Reading a minibinder's interface with an anti-sigma factor antagonist

The surface that this binder covers on its target, a bacterial anti-sigma factor antagonist, is made mostly of helices and the loops beside them. It mixes exposed leucine, isoleucine and phenylalanine side chains with serines and a few charged residues. All structures and outcomes here come from computation, and none from experiment.

The target sequence, possibly one domain of a larger protein, is MEITQEKQDSINILSLQGRLDVSTSGSLDEKLTSLAEAGEVKVLVDCRELDYISSAGLRVLLSAAKQFKKQSGSIALATLNPNVKQVFEISGFTSIFPIYATREEALQALS

The starting binder, 81 residues long, is HSEHEEDSEFSEKVKAAVRVVFQAFLWDDDVSIETLEALDEMLRLLQEGKYKEALEAIEAFAEKYGSEELKEVLEWLKELQ

Computed backbone of the complex, before any changes:
Amino acid sequence: MEITQEKQDSINILSLQGRLDVSTSGSLDEKLTSLAEAGEVKVLVDCRELDYISSAGLRVLLSAAKQFKKQSGSIALATLNPNVKQVFEISGFTSIFPIYATREEALQALS
Amino acid sequence: HSEHEEDSEFSEKVKAAVRVVFQAFLWDDDVSIETLEALDEMLRLLQEGKYKEALEAIEAFAEKYGSEELKEVLEWLKELQ
């Protein structure tokens, strides 16, 4: 899995490519932890090229959401494909993460 | 909106049961790899529309790890039979 990072204004954008599973979730966890340590707690996770998410990946995102909330930040998801979005619907995590159809909508909501 | 496949009371209740399992275990800081693999199997079966197989996976998981919350889910699911 590849993670690319860019920043627009105060929002860090993490673009995920490939599969977020037990073997790759550590990389995302390290990135999100580093952002929290730097106080950079407005984050958009752009999932346009994310093909799969496992329960391990969900736990990483959940841990980040808890930490960012403690720091008065926020984490949002954008551009989930139907299969990945269904994982959030089944798990009940649509109530925890703001999920947007487009990157632009998510950036507007986070600003 | 409507559910995509055969919208049945059974499939909706099996999805709800998996959600309870996820909520019970994904908040826990100390979750085994075996538990994560079981949760992923349940997700896969649901995404494939294999609701009876997903129910069997939940039952097997509950017998092995038997929490009070999961016992309530299984009692609720037995009313579907």

The binder's first helix lays Arg19, Phe22, Gln23, Leu26 and Trp27 across the target's Leu58, Leu62 and the stretch from Glu89 to Ile96. A loop passes the target's Arg59, and the second helix runs from the target's Ser55 toward Ile90 and Asn83. Every edit is to the binder, and each variant is made from and compared with the running best, initially the starting design.

Is His4→Asn + Gln47→Trp bad news for predicted binding? Yes, it is bad news. Loop position 4 has no steady hold on the target with either residue. In the second helix, Gln47 hydrogen-bonds to the backbone of the target's Asn83, whereas tryptophan only rests against that residue. The binder's Leu43 also loses the target's Val87. These losses may outweigh new bonds from the binder's Trp27 and Asp29 to the target's Lys66.

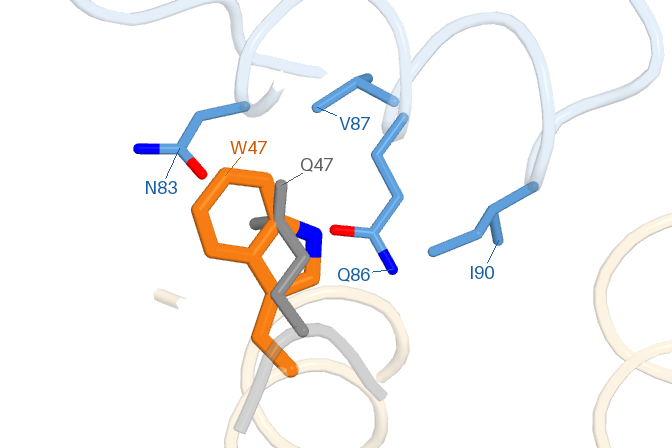
Gln47→Trp near the target's Asn83, Gln86, Val87 and Ile90, with the old side chain gray, the new one orange and target residues blue. Here and below, any dashes link polar atoms that lie close in one sampled model; a bond that most other predictions lack is treated as absent in the text.

Is modelled binding preserved in the Arg19→Val + Leu46→Arg variant? No, it is greatly reduced, and the binder can no longer be placed reliably. Arg19 had hydrogen-bonded to the backbone of the target's Glu89 and Ile90, which valine's side chain cannot do. Leu46 had leaned on Ile90, so arginine brings a charge to a greasy contact. Either edit could be responsible.

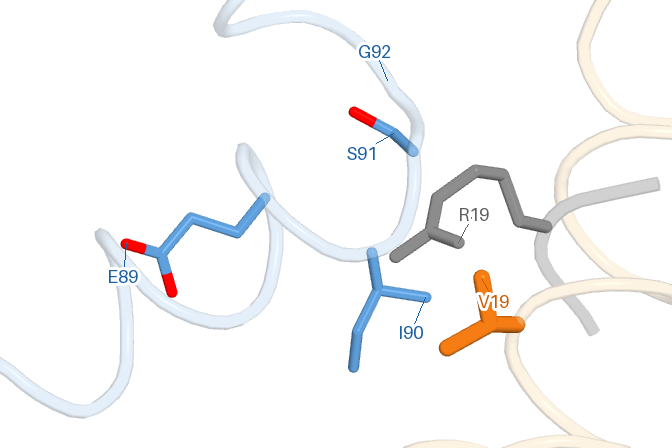
Arg19→Val beside the target's Glu89, Ile90, Ser91 and Gly92.

Does predicted binding rise after Arg19→Asn + Asp40→Thr? No, it falls steeply, leaving no trustworthy model of the complex. In the second helix, Asp40 sits against the target's Ser54 and hydrogen-bonds to both the backbone and side chain of Ser55. A carboxylate suits the start of a target helix, where backbone NH groups lack partners. Threonine probably mimics it poorly, though the shortening at position 19 may also matter.

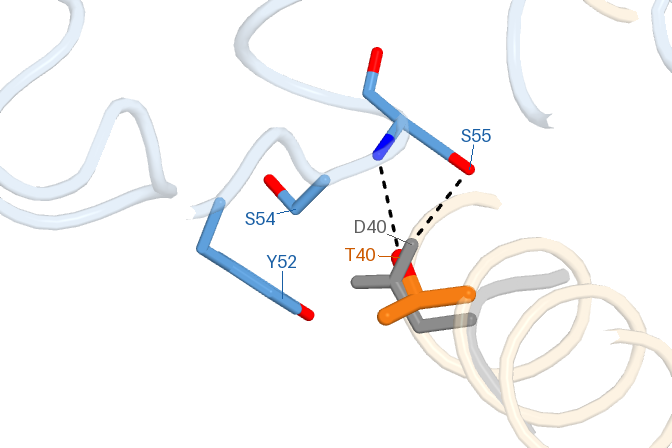
Asp40→Thr near the target's Tyr52, Ser54 and Ser55.

May I ask whether Asp29→Pro is bad news for computed binding? It is neither good nor bad. This loop residue bonds to the target's Arg59 through its backbone, and proline keeps that bond, which may explain the tolerance. The binder's neighboring Asp28 loses its own bond to Arg59 at no evident cost. The starting design remains the running best.

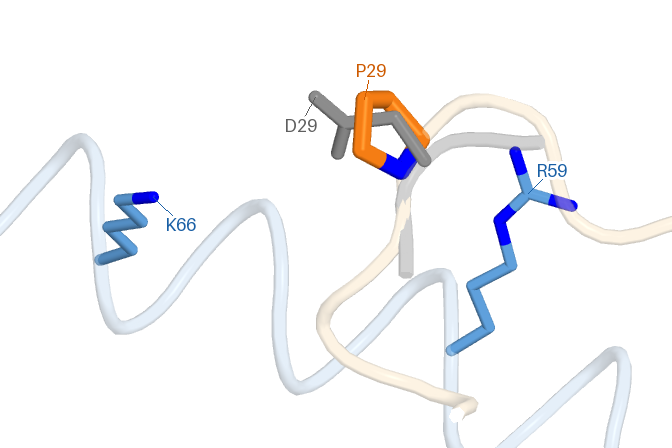
Asp29→Pro with the target's Arg59 and Lys66.

Does the Gln23→His + Asp28→Glu variant preserve predicted binding? Yes, essentially. Like glutamine, histidine on the first helix bonds to the backbone of the target's Ser91 and lies against Phe93. It adds a bond to Gly92, while the binder's Arg19 loses one to Glu89. Glu28 keeps the loop's backbone bond to the target's Arg59. The chemistry changes little, and neither edit is kept.

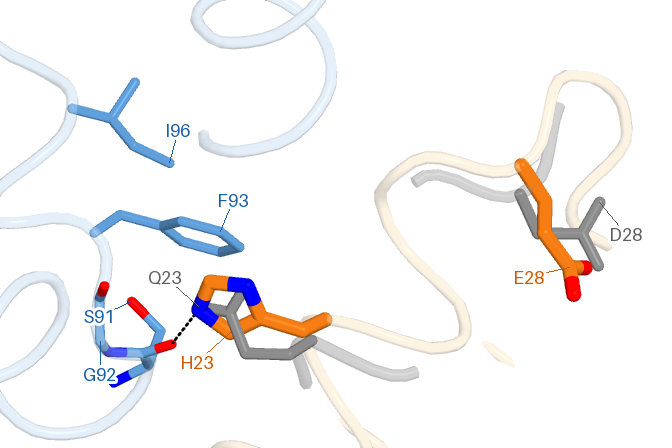
Gln23→His + Asp28→Glu, shown with the target's Ser91, Gly92, Phe93 and Ile96.

Does modelled binding rise after Leu26→Ile + Asp40→Pro? No, it drops sharply, and the binder's position becomes uncertain. Leu26 had nestled among the target's Ser55, Leu58, Arg59 and Phe93, and isoleucine, branching nearer the backbone, may fit there less well. Proline removes the carboxylate that held Ser55 and probably distorts the second helix. The two effects cannot be separated.

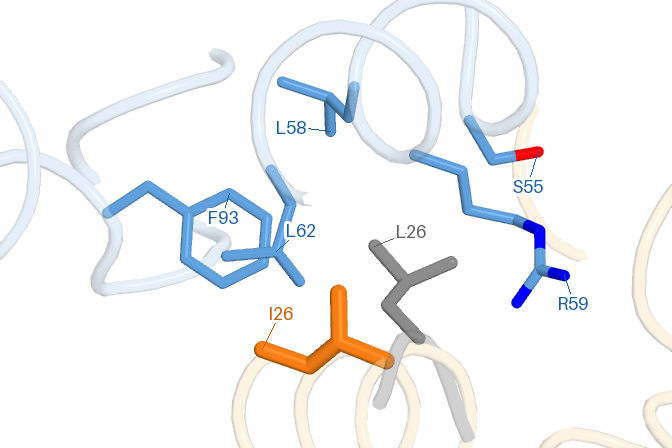
Leu26→Ile laid onto the earlier design's pose, among the target's Ser55, Leu58, Arg59, Leu62 and Phe93.

Is Val31→Tyr + Leu46→Trp bad news for expected binding? Yes, very bad news. In the loop, Tyr31 keeps valine's contact with the target's Arg59 and adds a hydrogen bond. Trp46 touches the target's Gln86 as well as Ile90, and the binder's Lys15 also reaches Ile90. The binder's Gln23 loses its bond to Ser91, but the contacts do not explain so large a decline.

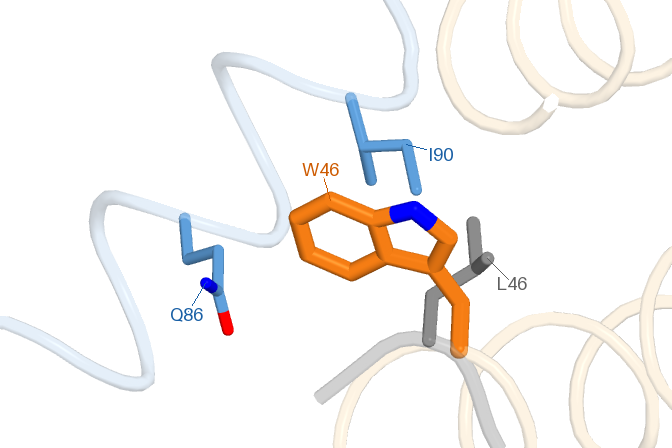
Leu46→Trp against the target's Gln86 and Ile90.

Is predicted binding preserved in the Gln23→Tyr variant? Yes, it is about the same. Tyrosine gives up the bond to the target's Ser91 backbone but spreads its ring over Phe93 and Ile96. Elsewhere, the binder's Trp27, Ile33 and Gln47 pick up the target's Lys66, Val22 and Gln86, respectively. Extra packing appears to offset the lost bond, and the running best is unchanged.

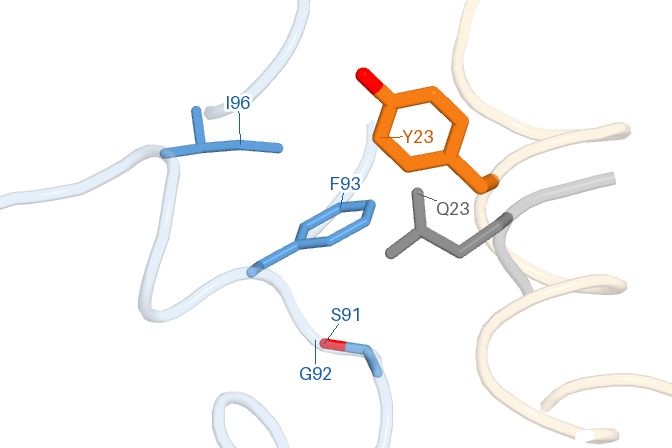
Gln23→Tyr near the target's Ser91, Gly92, Phe93 and Ile96.

Determine whether computed binding rises after Leu36→Gly + Asp40→Arg. It falls a long way, with no dependable arrangement of the two proteins. Leu36 had covered the target's Ser55 and Ala56, while glycine has no side chain to do so and tends to loosen helices. Arginine reverses the charge at position 40 and cannot accept Ser55's hydrogen bonds. Together they probably undo the second helix's grip.

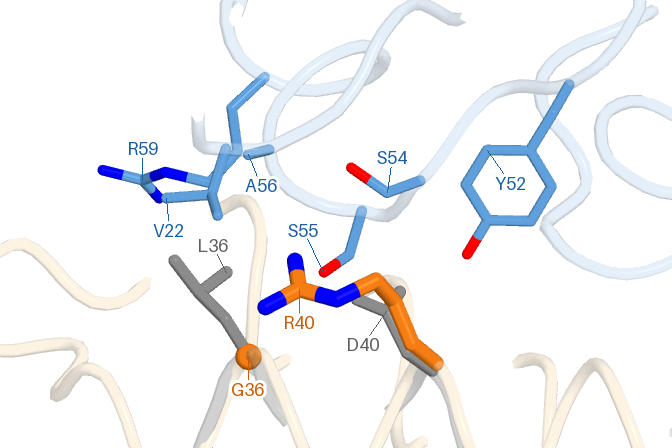
Leu36→Gly + Asp40→Arg laid onto the earlier design's pose, near the target's Val22, Tyr52, Ser54, Ser55, Ala56 and Arg59.

Would Arg19→Lys + Leu36→His be bad news for predicted binding? No, it is good news. His36 keeps leucine's backbone bond to the target's Ser55 and its packing on Ser55 and Ala56, then adds a side-chain bond to Ser55 and contact with Arg59, which the binder's Leu26 stops packing against. Lys19 touches only the target's Gly92, so arginine's backbone bonds are dispensable here. A polar ring beside a serine plausibly explains the gain, although neither edit is tested alone. Both enter the running best.

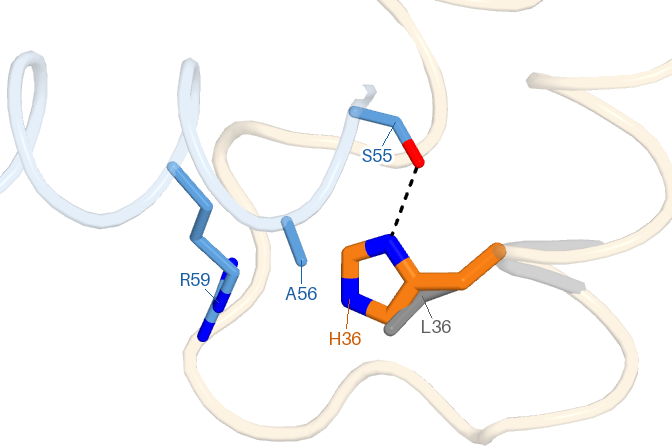
Leu36→His beside the target's Ser55, Ala56 and Arg59.

Is modelled binding preserved with Ile33→Thr + Asp40→Leu? No, it is much reduced, and no reliable complex emerges. In the running best, Ile33 of the second helix touches the target's Val22, a nonpolar contact less suited to threonine. Leucine resembles aspartate in shape but offers the target's Ser55 no hydrogen-bond acceptor. Suspicion again falls on position 40, though it is not changed alone.

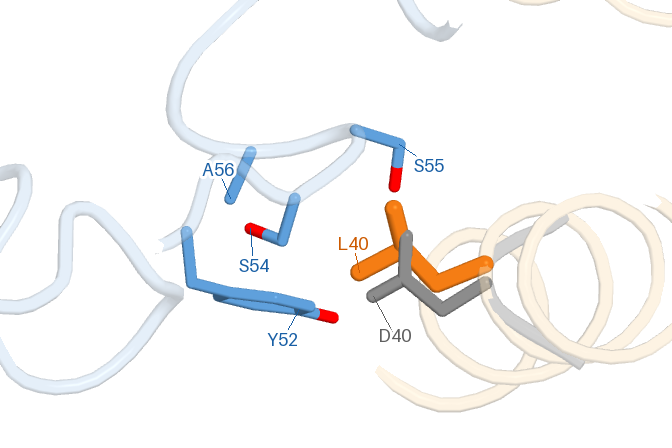
Asp40→Leu laid onto the earlier design's pose, near the target's Tyr52, Ser54, Ser55 and Ala56.

Does expected binding rise after Asp30→Ile + Leu39→Pro? No, it plunges, and where the binder sits is left in doubt. Asp30, in the loop, only grazes the target's Arg59. Leu39 meets the target's Ser55 from within the second helix, between His36 and Asp40. Proline there would interrupt the helix's own hydrogen bonding, making it the likelier culprit.

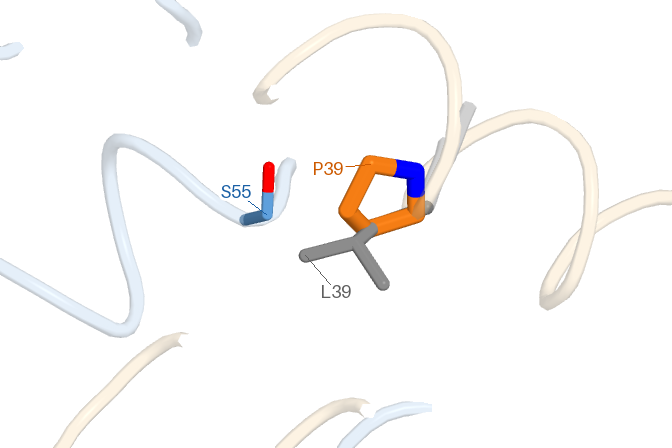
Leu39→Pro beside the target's Ser55.

May I ask whether Lys19→Tyr + Gln23→Asp is bad news for predicted binding? Yes, and by a wide margin. Tyr19 gives up lysine's contact with the target's Gly92 and merely brushes Ser91. Asp23, shorter than glutamine and negatively charged, holds neither the Ser91 backbone nor Phe93. The first helix seems to lose its purchase on this patch, and scattered new contacts elsewhere do not compensate.

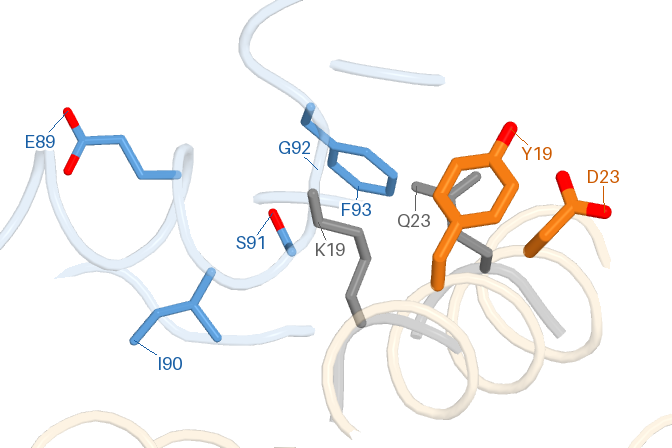
Lys19→Tyr + Gln23→Asp near the target's Glu89, Ile90, Ser91, Gly92 and Phe93.

Is computed binding preserved in the Leu39→Phe variant? No, it is reduced. Both side chains rest on the target's Ser55, so the contacts do not account for the difference. The larger, stiffer ring may simply fit less comfortably between the second helix and the target.

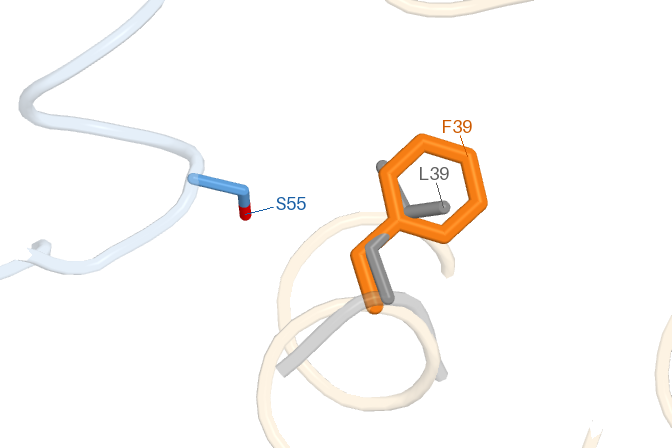
Leu39→Phe against the target's Ser55.

Does predicted binding rise after Leu43→Ile + Gly66→Pro? Yes, it rises. On the second helix, Ile43 meets the target's Val87 and Ile90 just as leucine did. The binder's loop position 66 stays clear of the target. The binder's Phe22, Leu26 and Gln47 gain packing on the target's Phe93, Arg59 and Gln86, respectively. A subtly better fit or a stiffer loop could be the cause, and both edits are carried into the running best.

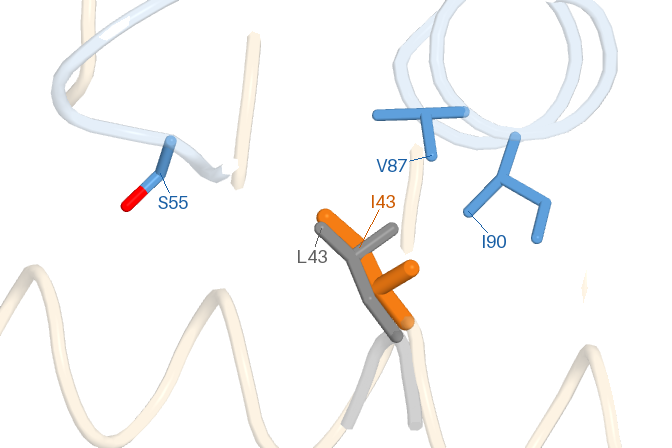
Leu43→Ile near the target's Ser55, Val87 and Ile90.

Is Gln23→Lys + Asp40→Glu bad news for modelled binding? Yes, it is bad news. Glu40 keeps aspartate's bonds to the target's Ser55 and adds one to Tyr52. Lys23, however, loses the target's Ser91 and Phe93, and the binder's Phe22, Leu26 and Trp27 lose Phe93, Leu62 and Ile96, respectively. This points toward the first helix, though the longer acid could also shift the binder.

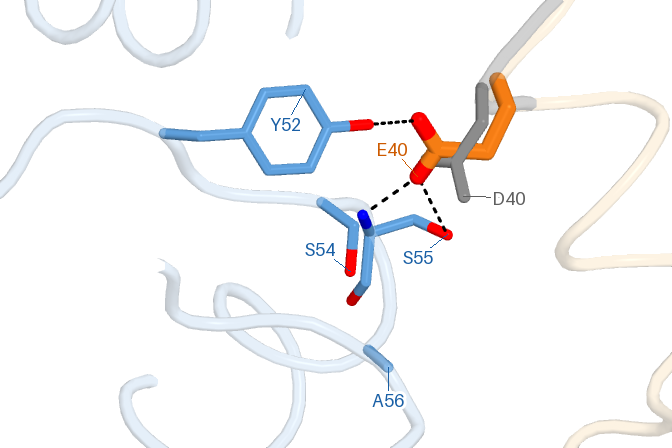
Asp40→Glu with the target's Tyr52, Ser54, Ser55 and Ala56.

Is predicted binding preserved in the Phe22→Ile variant? It is preserved and improved. On the first helix, phenylalanine touches the target's Leu58, Ser91 and Phe93, while isoleucine keeps only Ser91. The binder's Leu26 also loses Leu62, and Asp29 and Val31 let go of Arg59. The contacts do not explain the gain, though a smaller side chain may relieve crowding. This edit joins the running best.

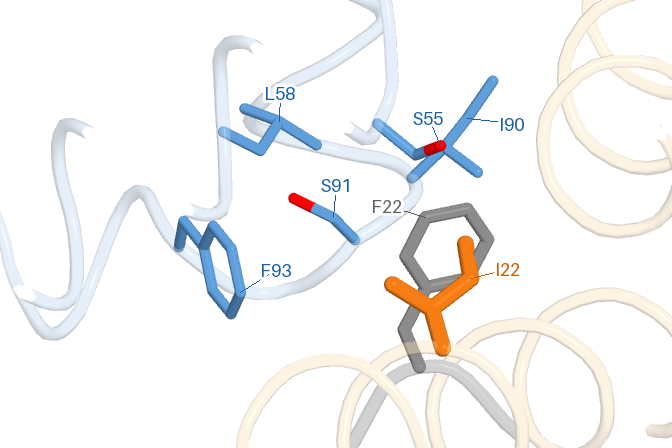
Phe22→Ile near the target's Ser55, Leu58, Ile90, Ser91 and Phe93.

The best design overall carries Arg19→Lys + Phe22→Ile + Leu36→His + Leu43→Ile + Gly66→Pro. It is predicted to bind far better than the start, and its interface is modelled with confidence.

Its sequence is HSEHEEDSEFSEKVKAAVKVVIQAFLWDDDVSIETHEALDEMIRLLQEGKYKEALEAIEAFAEKYPSEELKEVLEWLKELQ

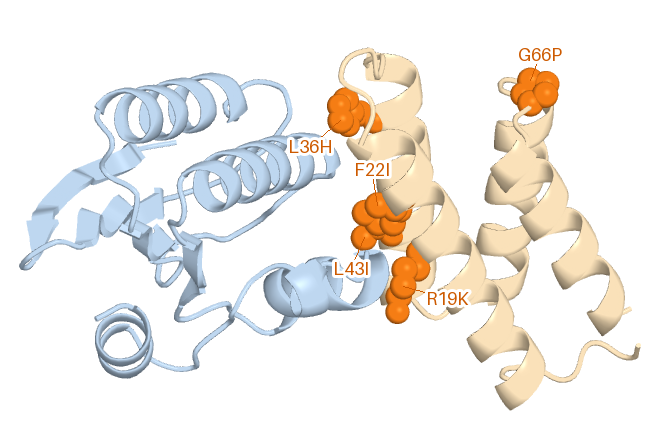
The whole final complex, with the target pale blue, the binder pale orange and side chains that differ from the start as orange spheres.

The predictions favor a binder that holds the target's Ser55 with polar groups: histidine at binder position 36 and aspartate at 40, with leucine at 39 between them. Every variant lacking a carboxylate at 40 fares far worse, though each carries another edit. Along the target's nonpolar surface, the favored binder residues are Leu26 against Leu58 and Phe93, Trp27 against Leu62 and Ile96, Ile43 against Val87 and Ile90, and Leu46 against Ile90.

Near the target's Ser91 and Gly92, the models favor lysine at binder position 19, isoleucine over phenylalanine at 22, and an uncharged residue at 23, whether glutamine, histidine or tyrosine. Gln47 suits the backbone of the target's Asn83, and the binder's loop tolerates the tested changes at 28 and 29. The predictions argue against proline within the second helix, a charge at 23 or 46, and bulky rings at 39, 46 or 47, although among these only phenylalanine at 39 is tested alone.